A surface that mixes aromatic rings with polar side chains asks two things of a binder: it must cover the nonpolar faces, and it must supply partners for the hydrogen-bonding groups that it takes away from water. The site considered here, on the actin-binding protein profilin from Euthyneura, is such a surface, formed mainly by helices near the two ends of the chain. The binder is a nanobody, and each design is compared with its parent, the best variant up to that point. All structures and changes in binding described here are predictions of a computational model, not experimental observations.

The target sequence is: MSAWDAYIQNMKTSGLHVCGIYGLEGSAWAQTPEIKASQQEIAAIVSGIHSQNFSNGVQIGGVRYTVIRYFSDTVTAKCRGAAKEEENYLVHAALAKTCIIIGGMCGPSERDTAKIVEDIRDYLVRSNF

The starting nanobody is: EVQLLESGGGEVQPGGSLRLSCAASGFTFSLAIMHWYRQAPGKQREWVSTILDPRHTRYASSVKGRFTISRDNAKNTLYLQMSSLRAEDTAVYYCAKPGLTETSVSDDLYWGQGTLVTVKP

Co-folded model of the target and the binder:
Amino acid sequence: MSAWDAYIQNMKTSGLHVCGIYGLEGSAWAQTPEIKASQQEIAAIVSGIHSQNFSNGVQIGGVRYTVIRYFSDTVTAKCRGAAKEEENYLVHAALAKTCIIIGGMCGPSERDTAKIVEDIRDYLVRSNF
Amino acid sequence: EVQLLESGGGEVQPGGSLRLSCAASGFTFSLAIMHWYRQAPGKQREWVSTILDPRHTRYASSVKGRFTISRDNAKNTLYLQMSSLRAEDTAVYYCAKPGLTETSVSDDLYWGQGTLVTVKP
């Protein structure tokens, strides 16, 4: 078990249905398997945040997400066309120094997604990751 | 309760080497990010190095290439191998644990008592 799995479990306990921590080139350090993010998909999110350009949207696990908003180091996007309604996640991605943290949730508490992801991102930044 | 105990400090000539240890208890050591900090006389405590696992380590620019952080999860022990020591490395060295757990997040750091490293002129 990777020590990164403790951070995945923290985010799941806080309410996320899917989440992951990835190097900036997109390789997984740890993730929930159901997120199904490819290295290419994650690298594209990182590139979109760095360039402040999401004209191509966000794709995770082959599923297209509509970008709702983004800031200097984050992006928020929503899926509305998943095969199962409970998989229409609101996802939030936040950059740290050496990695990107992504999490998603569907349901009445999905607005908590950004806080949960950013709390872990802020913790990792303070720990110099 | 979290307990951290540093050892291995001492006096050394410039260019010398020392290995610091930090014995940890009261938490699941293998799952925790661990840090080394140091505090020189009259200065604020400063970050030195961080480890999660051998592939995920970070170093302050002032020590990179000279210091190596490592851990032995079977012994619940954190290490700092210091080489090419310089007078400016003289400080009390502390190991530290951040407050994050599987169920909570905290900004607080848990500190050891420190171990003194003196690099003689």
């Amino acid at each position: 078990m990777s020590a990164w799995d403790a951070y995945i479990q923290n985010m799941k306990t806080s309410g996320l249905h899917v989440c992951g921590i990835y190097g900036l080139e997109g390789s997984a350090w740890a993730q929930t398997p159901e997120i199904k993010a490819s290295q290419q998909e994650i690298a594209a999110i990182v590139s979109g945040i760095h360039s402040q350009n999401f004209s191509n949207g966000v794709q995770i696990g082959g599923v297209r997400y509509t970008v709702i908003r983004y800031f200097s180091d984050t992006v928020t996007a929503k899926c509305r066309g998943a095969a199962k309604e409970e998989e229409n996640y609101l996802v939030h991605a936040a950059l740290a120094k050496t990695c990107i943290i992504i999490g998603g949730m569907c349901g009445p508490s999905e607005r908590d997604t950004a806080k949960i992801v950013e709390d872990i991102r802020d913790y990792l930044v303070r720990s110099n990751f | 309760e979290v307990q951290l105990l540093e050892s291995g400090g001492g006096e050394v000539q410039p260019g010398g080497s020392l290995r610091l240890s930090c014995a940890a208890s009261g938490f699941t050591f293998s799952l925790a990010i661990m840090h080394w900090y140091r505090q020189a006389p009259g200065k604020q405590r400063e970050w030195v190095s961080t480890i999660l696992d051998p592939r995920h380590t970070r170093y302050a620019s002032s020590v990179k290439g000279r210091f190596t952080i490592s851990r032995d999860n079977a012994k619940n022990t954190l290490y700092l191998q210091m080489s090419s020591l310089r007078a400016e490395d003289t400080a009390v060295y502390y190991c530290a644990k951040p407050g994050l757990t599987e169920t909570s997040v905290s900004d607080d750091l848990y500190w050891g008592q420190g171990t003194l490293v003196t690099v003689k002129p």

Numbering runs sequentially along each chain and follows no antibody scheme. At the outset, I33 in the binder's CDR1 lies against target Y7, S127 and F129, while CDR2 covers target A3, W4, W29 and the end of the chain. CDR3 reaches target Y7 and N10 on one helix and Y123 and R126 on the other.

The replacement S104T, in CDR3, is expected to leave affinity about the same. This residue hydrogen-bonds to target N10 through its backbone, and threonine does so just as serine does. The added methyl group finds no new contact, and the starting nanobody remains the parent.

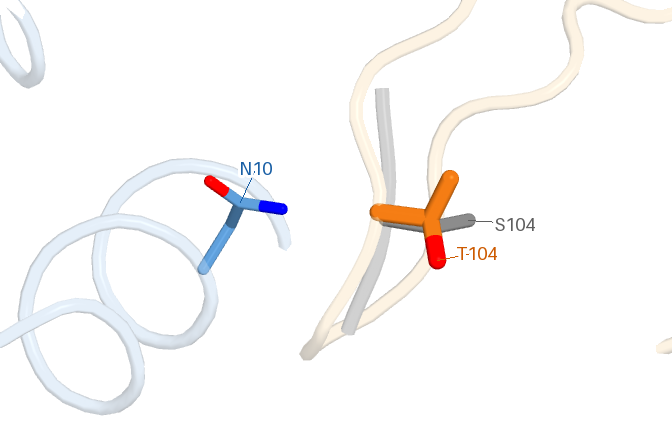
S104T beside target N10, with the old side chain in gray, the new one in orange and the target in blue. Throughout, dashed lines are the polar contacts of just the one model drawn; the text counts only contacts that most of the models share.

In CDR2, H56Y is expected to reduce affinity. The parent's histidine rests against target W4, W29 and F129 and forms a hydrogen bond to W4. The tyrosine variant cannot be placed reliably on the target, so its contacts are unknown, although a longer side chain plausibly fits poorly among these rings. Histidine is retained.

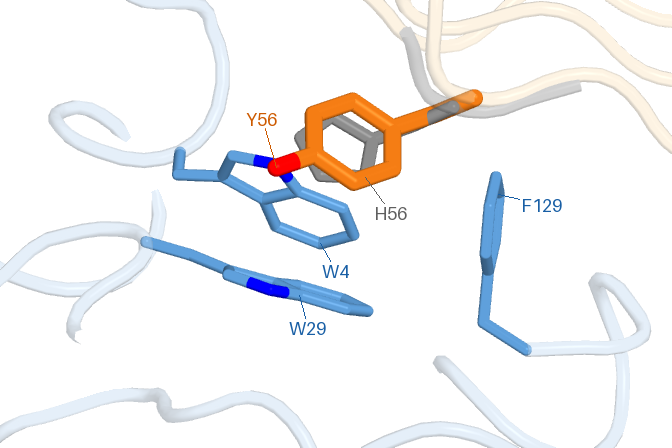
H56Y with target W4, W29 and F129.

With I33W, in CDR1, a large reduction in affinity is expected. Isoleucine provides nonpolar contact with target Y7, S127 and F129, whereas the tryptophan variant yields no dependable bound structure. A broad, rigid indole may be too much for the space between the two target helices, and the replacement is dropped.

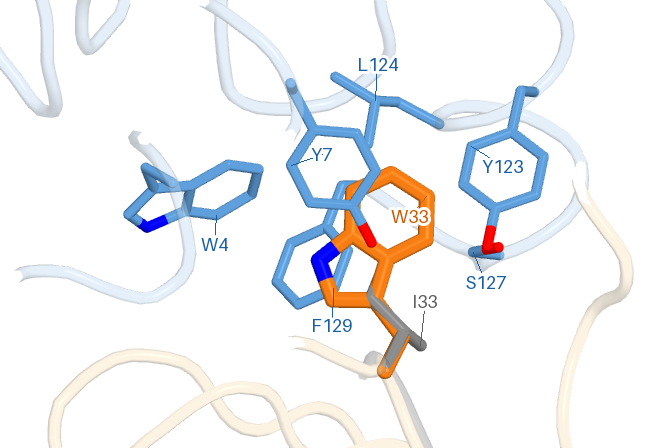
I33W, superimposed on the parent's pose, among target W4, Y7, Y123, L124, S127 and F129.

Shortening an acidic side chain of CDR3 by E102D is expected to make little difference to affinity. Glutamate only grazes target A6, Q9, N10 and T13, and aspartate only grazes N10 and T13. Binder L100 loses its contact with target Y123, apparently at little cost. The parent is unchanged.

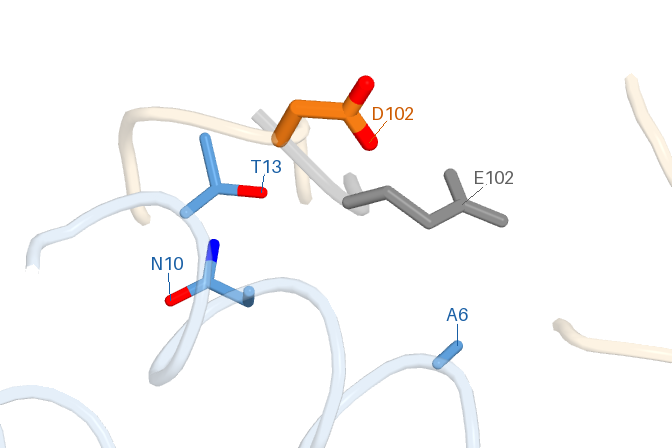
E102D near target A6, N10 and T13.

The CDR1 replacement I33N is expected to reduce affinity. It puts a polar amide where isoleucine meets target Y7, S127 and F129, and the resulting complex is too uncertain to interpret. Since asparagine is not bulky, the likely difficulty is a loss of hydrophobic surface together with the cost of taking an amide out of water. Isoleucine stays.

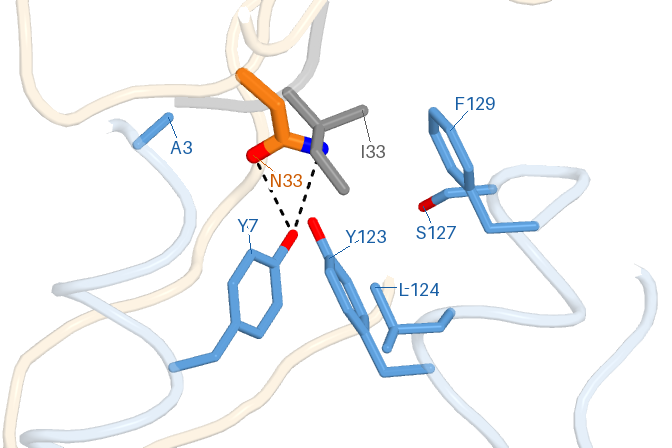
I33N with target A3, Y7, Y123, L124, S127 and F129.

L52A, in CDR2, is expected to enhance affinity greatly. Leucine contacts target A3 and W4, while alanine contacts W4 and F129. Around it, binder D53 gains a hydrogen bond to target W4, binder I33 reaches the same tryptophan, and the backbones of binder S30 and target A3 become hydrogen-bonded. Binder L31 and I33 give up contacts with target A3 and S127, respectively. The smaller side chain seems to let its neighbors settle around target W4, and this design becomes the parent.

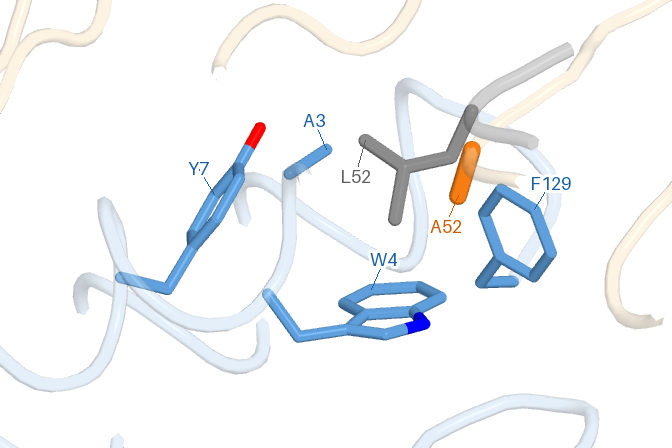
L52A with target A3, W4, Y7 and F129.

On this background, L31V in CDR1 is expected to reduce affinity. Leucine touches only target M1, whereas valine also touches S2 and A6. Binder L100 exchanges target Y123 for N10, and the backbone bond between binder S30 and target A3 disappears. These shifts may outweigh the wider contact of valine, though no single cause stands out. Leucine is kept.

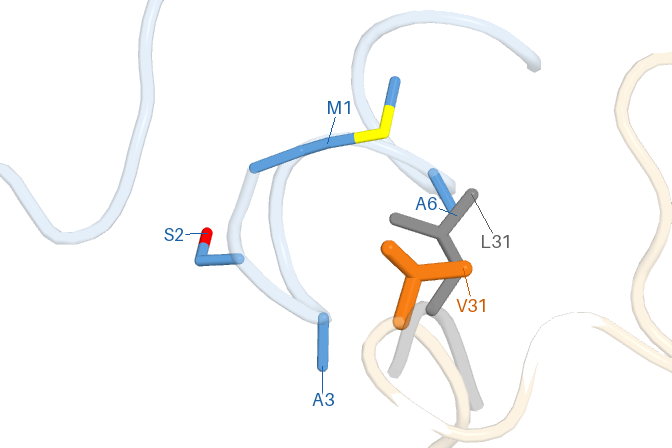
L31V beside target M1, S2, A3 and A6.

For P98S, in CDR3, no appreciable change in affinity is expected. Serine lies against target Y123 as proline does, and its hydroxyl forms no hydrogen bond with the target. The proline ring thus appears dispensable, but its removal alone brings no benefit, and the parent stands.

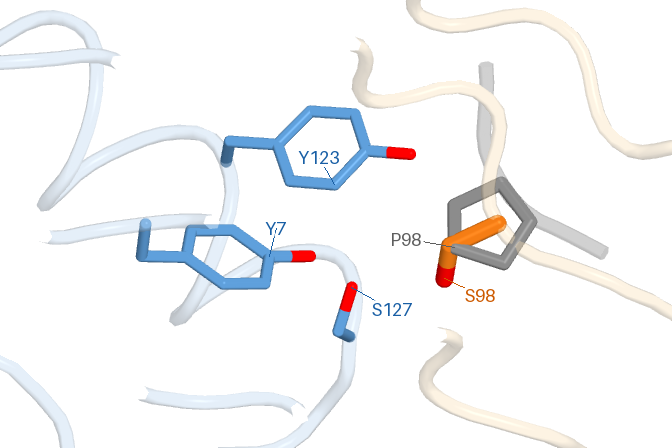
P98S with target Y7, Y123 and S127.

H56W, in CDR2, is expected to reduce affinity sharply. In the current parent, histidine hydrogen-bonds to target W4 and W29 and also touches F129. Tryptophan stays in contact with W4 and W29 but loses the hydrogen bonds and the contact with F129. The bonds from binder S30 and D53 to target A3 and W4 also vanish, although binder L100 gains contact with target N10. Together with the tyrosine result, this suggests that the position needs a compact ring with well-placed polar atoms. Histidine again remains.

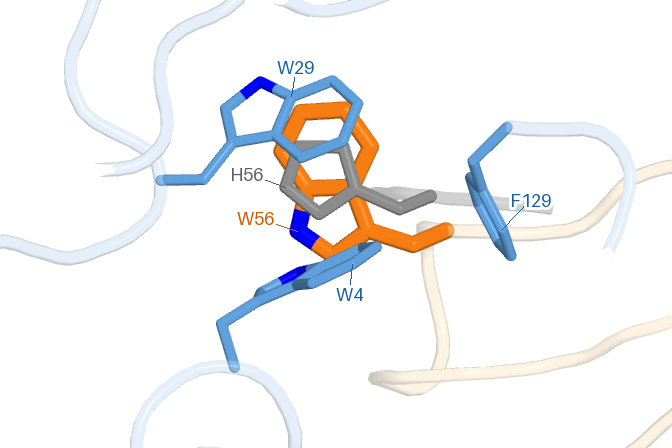
H56W against target W4, W29 and F129.

The design carrying I33M, in CDR1, is expected to enhance affinity. Methionine meets the same target residues as isoleucine, namely W4, Y7 and F129, while binder S30 loses its backbone bond to target A3 and binder A52 loses contact with target F129. The contacts therefore do not explain the gain. A flexible, nonpolar chain may adapt to the surrounding rings better than branched isoleucine, without the bulk of tryptophan or the polarity of asparagine. I33M joins L52A in the parent.

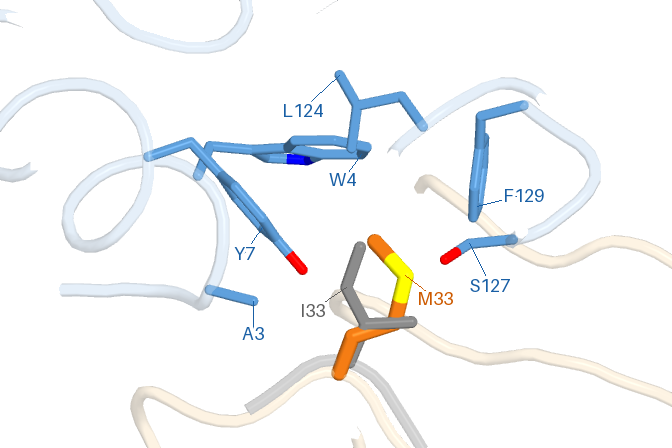
I33M among target A3, W4, Y7, L124, S127 and F129.

Introducing a carboxylate into CDR3 with P98D is expected to enhance affinity. Where proline rests on target Y123, aspartate hydrogen-bonds to target Y7, whose phenolic hydroxyl is a good donor for a carboxylate. The backbone of binder S106 now bonds to target Y123, binder E102 contacts target T13, and the bond between binder S30 and target A3 returns, while binder H35 parts from target S127. The added polar contacts probably account for the gain, and the parent now carries I33M, L52A and P98D.

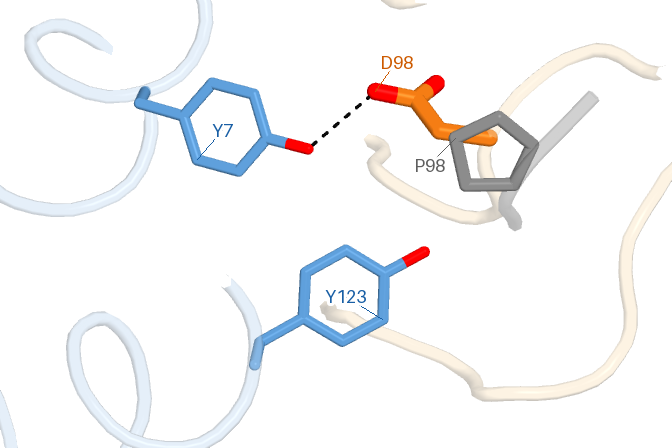
P98D with target Y7 and Y123.

At the same position, D98F is expected to reduce affinity substantially. Phenylalanine lies against target Y123 and S127 but cannot keep the hydrogen bond to Y7. Binder H35 regains target S127, yet binder S30, R58 and L100 lose, respectively, the bond to target A3 and the packing against N128 and N10. Nonpolar bulk seems a poor substitute for the polar link, so aspartate is retained.

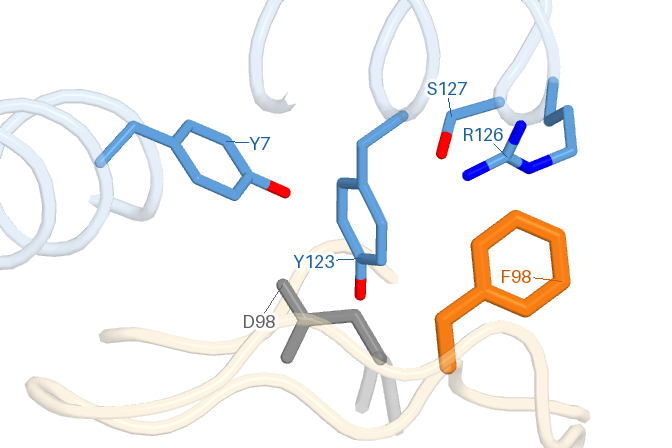
D98F with target Y7, Y123, R126 and S127.

A reduction in affinity is expected from A52I, in CDR2. Alanine touches only target W4 in this parent, and isoleucine adds A3 and F129. However, binder D53 loses its hydrogen bond to target W4, binder M33 exchanges that tryptophan for target S127, and binder E102 leaves target Q9. As with leucine, a larger side chain appears to make its own contacts at the expense of its neighbors. Alanine stays.

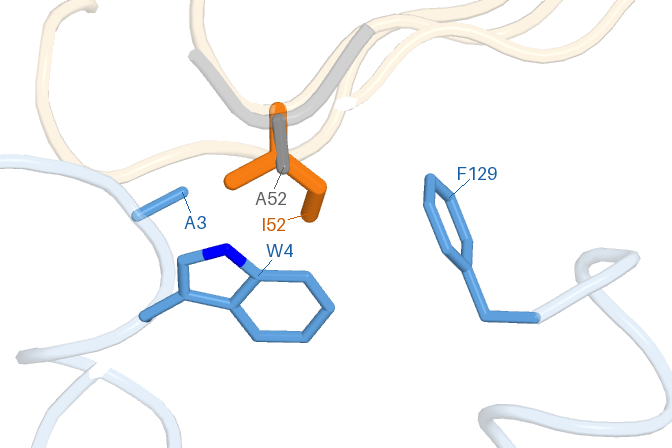
A52I beside target A3, W4 and F129.

The charge reversal E102R, in CDR3, is expected to leave affinity essentially unchanged. Glutamate now lies along target Q9 and T13, with a backbone hydrogen bond to N10. Arginine keeps only T13 as a partner but adds a hydrogen bond to it. The exchange appears even, consistent with these target residues being uncharged, and it is not carried forward.

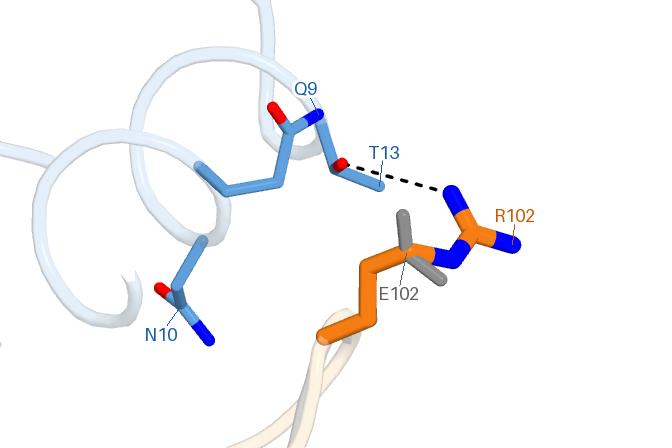
E102R with target Q9, N10 and T13.

Removing that charge with E102L is expected to have little effect on affinity. Leucine reproduces the contacts of glutamate with target Q9 and T13 and preserves the backbone bond to N10. The carboxylate thus seems to contribute little, and the parent is kept.

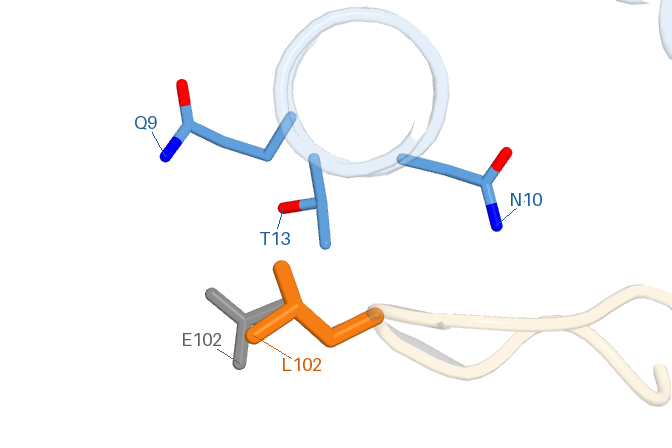
E102L with target Q9, N10 and T13.

D98H, in CDR3, is expected to reduce affinity greatly. Histidine both contacts and hydrogen-bonds to target Y123 and S127, but the bond to target Y7 is lost, as is the backbone bond from binder E102 to target N10. Like phenylalanine, it engages the C-terminal helix instead of target Y7, which suggests that the placement of a hydrogen bond matters more here than the mere ability to form one. The replacement is not adopted.

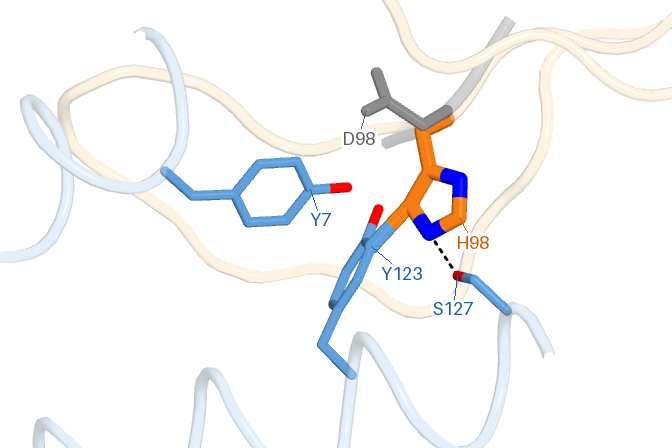
D98H with target Y7, Y123 and S127.

The best design overall combines I33M, L52A and P98D. Its interface is predicted with confidence, and its affinity is expected to be much higher than that of the starting nanobody.

Its sequence is: EVQLLESGGGEVQPGGSLRLSCAASGFTFSLAMMHWYRQAPGKQREWVSTIADPRHTRYASSVKGRFTISRDNAKNTLYLQMSSLRAEDTAVYYCAKDGLTETSVSDDLYWGQGTLVTVKP

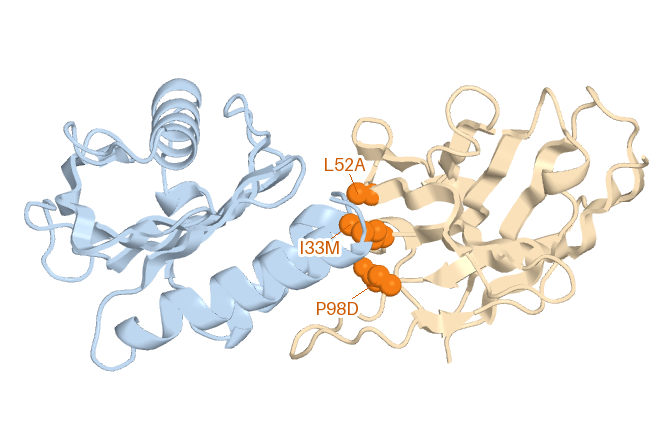
The whole final complex, with the target in pale blue, the binder in pale orange and the side chains that differ from the start as orange spheres.

The predictions favor a binder that fits closely around the target's aromatic residues W4, Y7, W29 and F129 while pairing with the available polar groups. On the binder, this means a flexible hydrophobic methionine at 33, a small alanine at 52 that leaves D53 able to reach target W4, a histidine at 56 to bond with the target's tryptophans, and an aspartate at 98 directed at target Y7. Around this core, binder R58 holds target N128, binder D107 forms a salt bridge with target R126, and the CDR3 backbone bonds to target N10 and Y123, although no replacement isolates the worth of these contacts. Binder position 102 tolerates acidic, basic and nonpolar side chains, and 104 accepts serine or threonine. The predictions disfavor tryptophan or asparagine at 33, large aliphatic residues at 52, larger rings at 56, phenylalanine or histidine at 98, and valine in place of leucine at 31, even where the new side chain itself touches more of the target.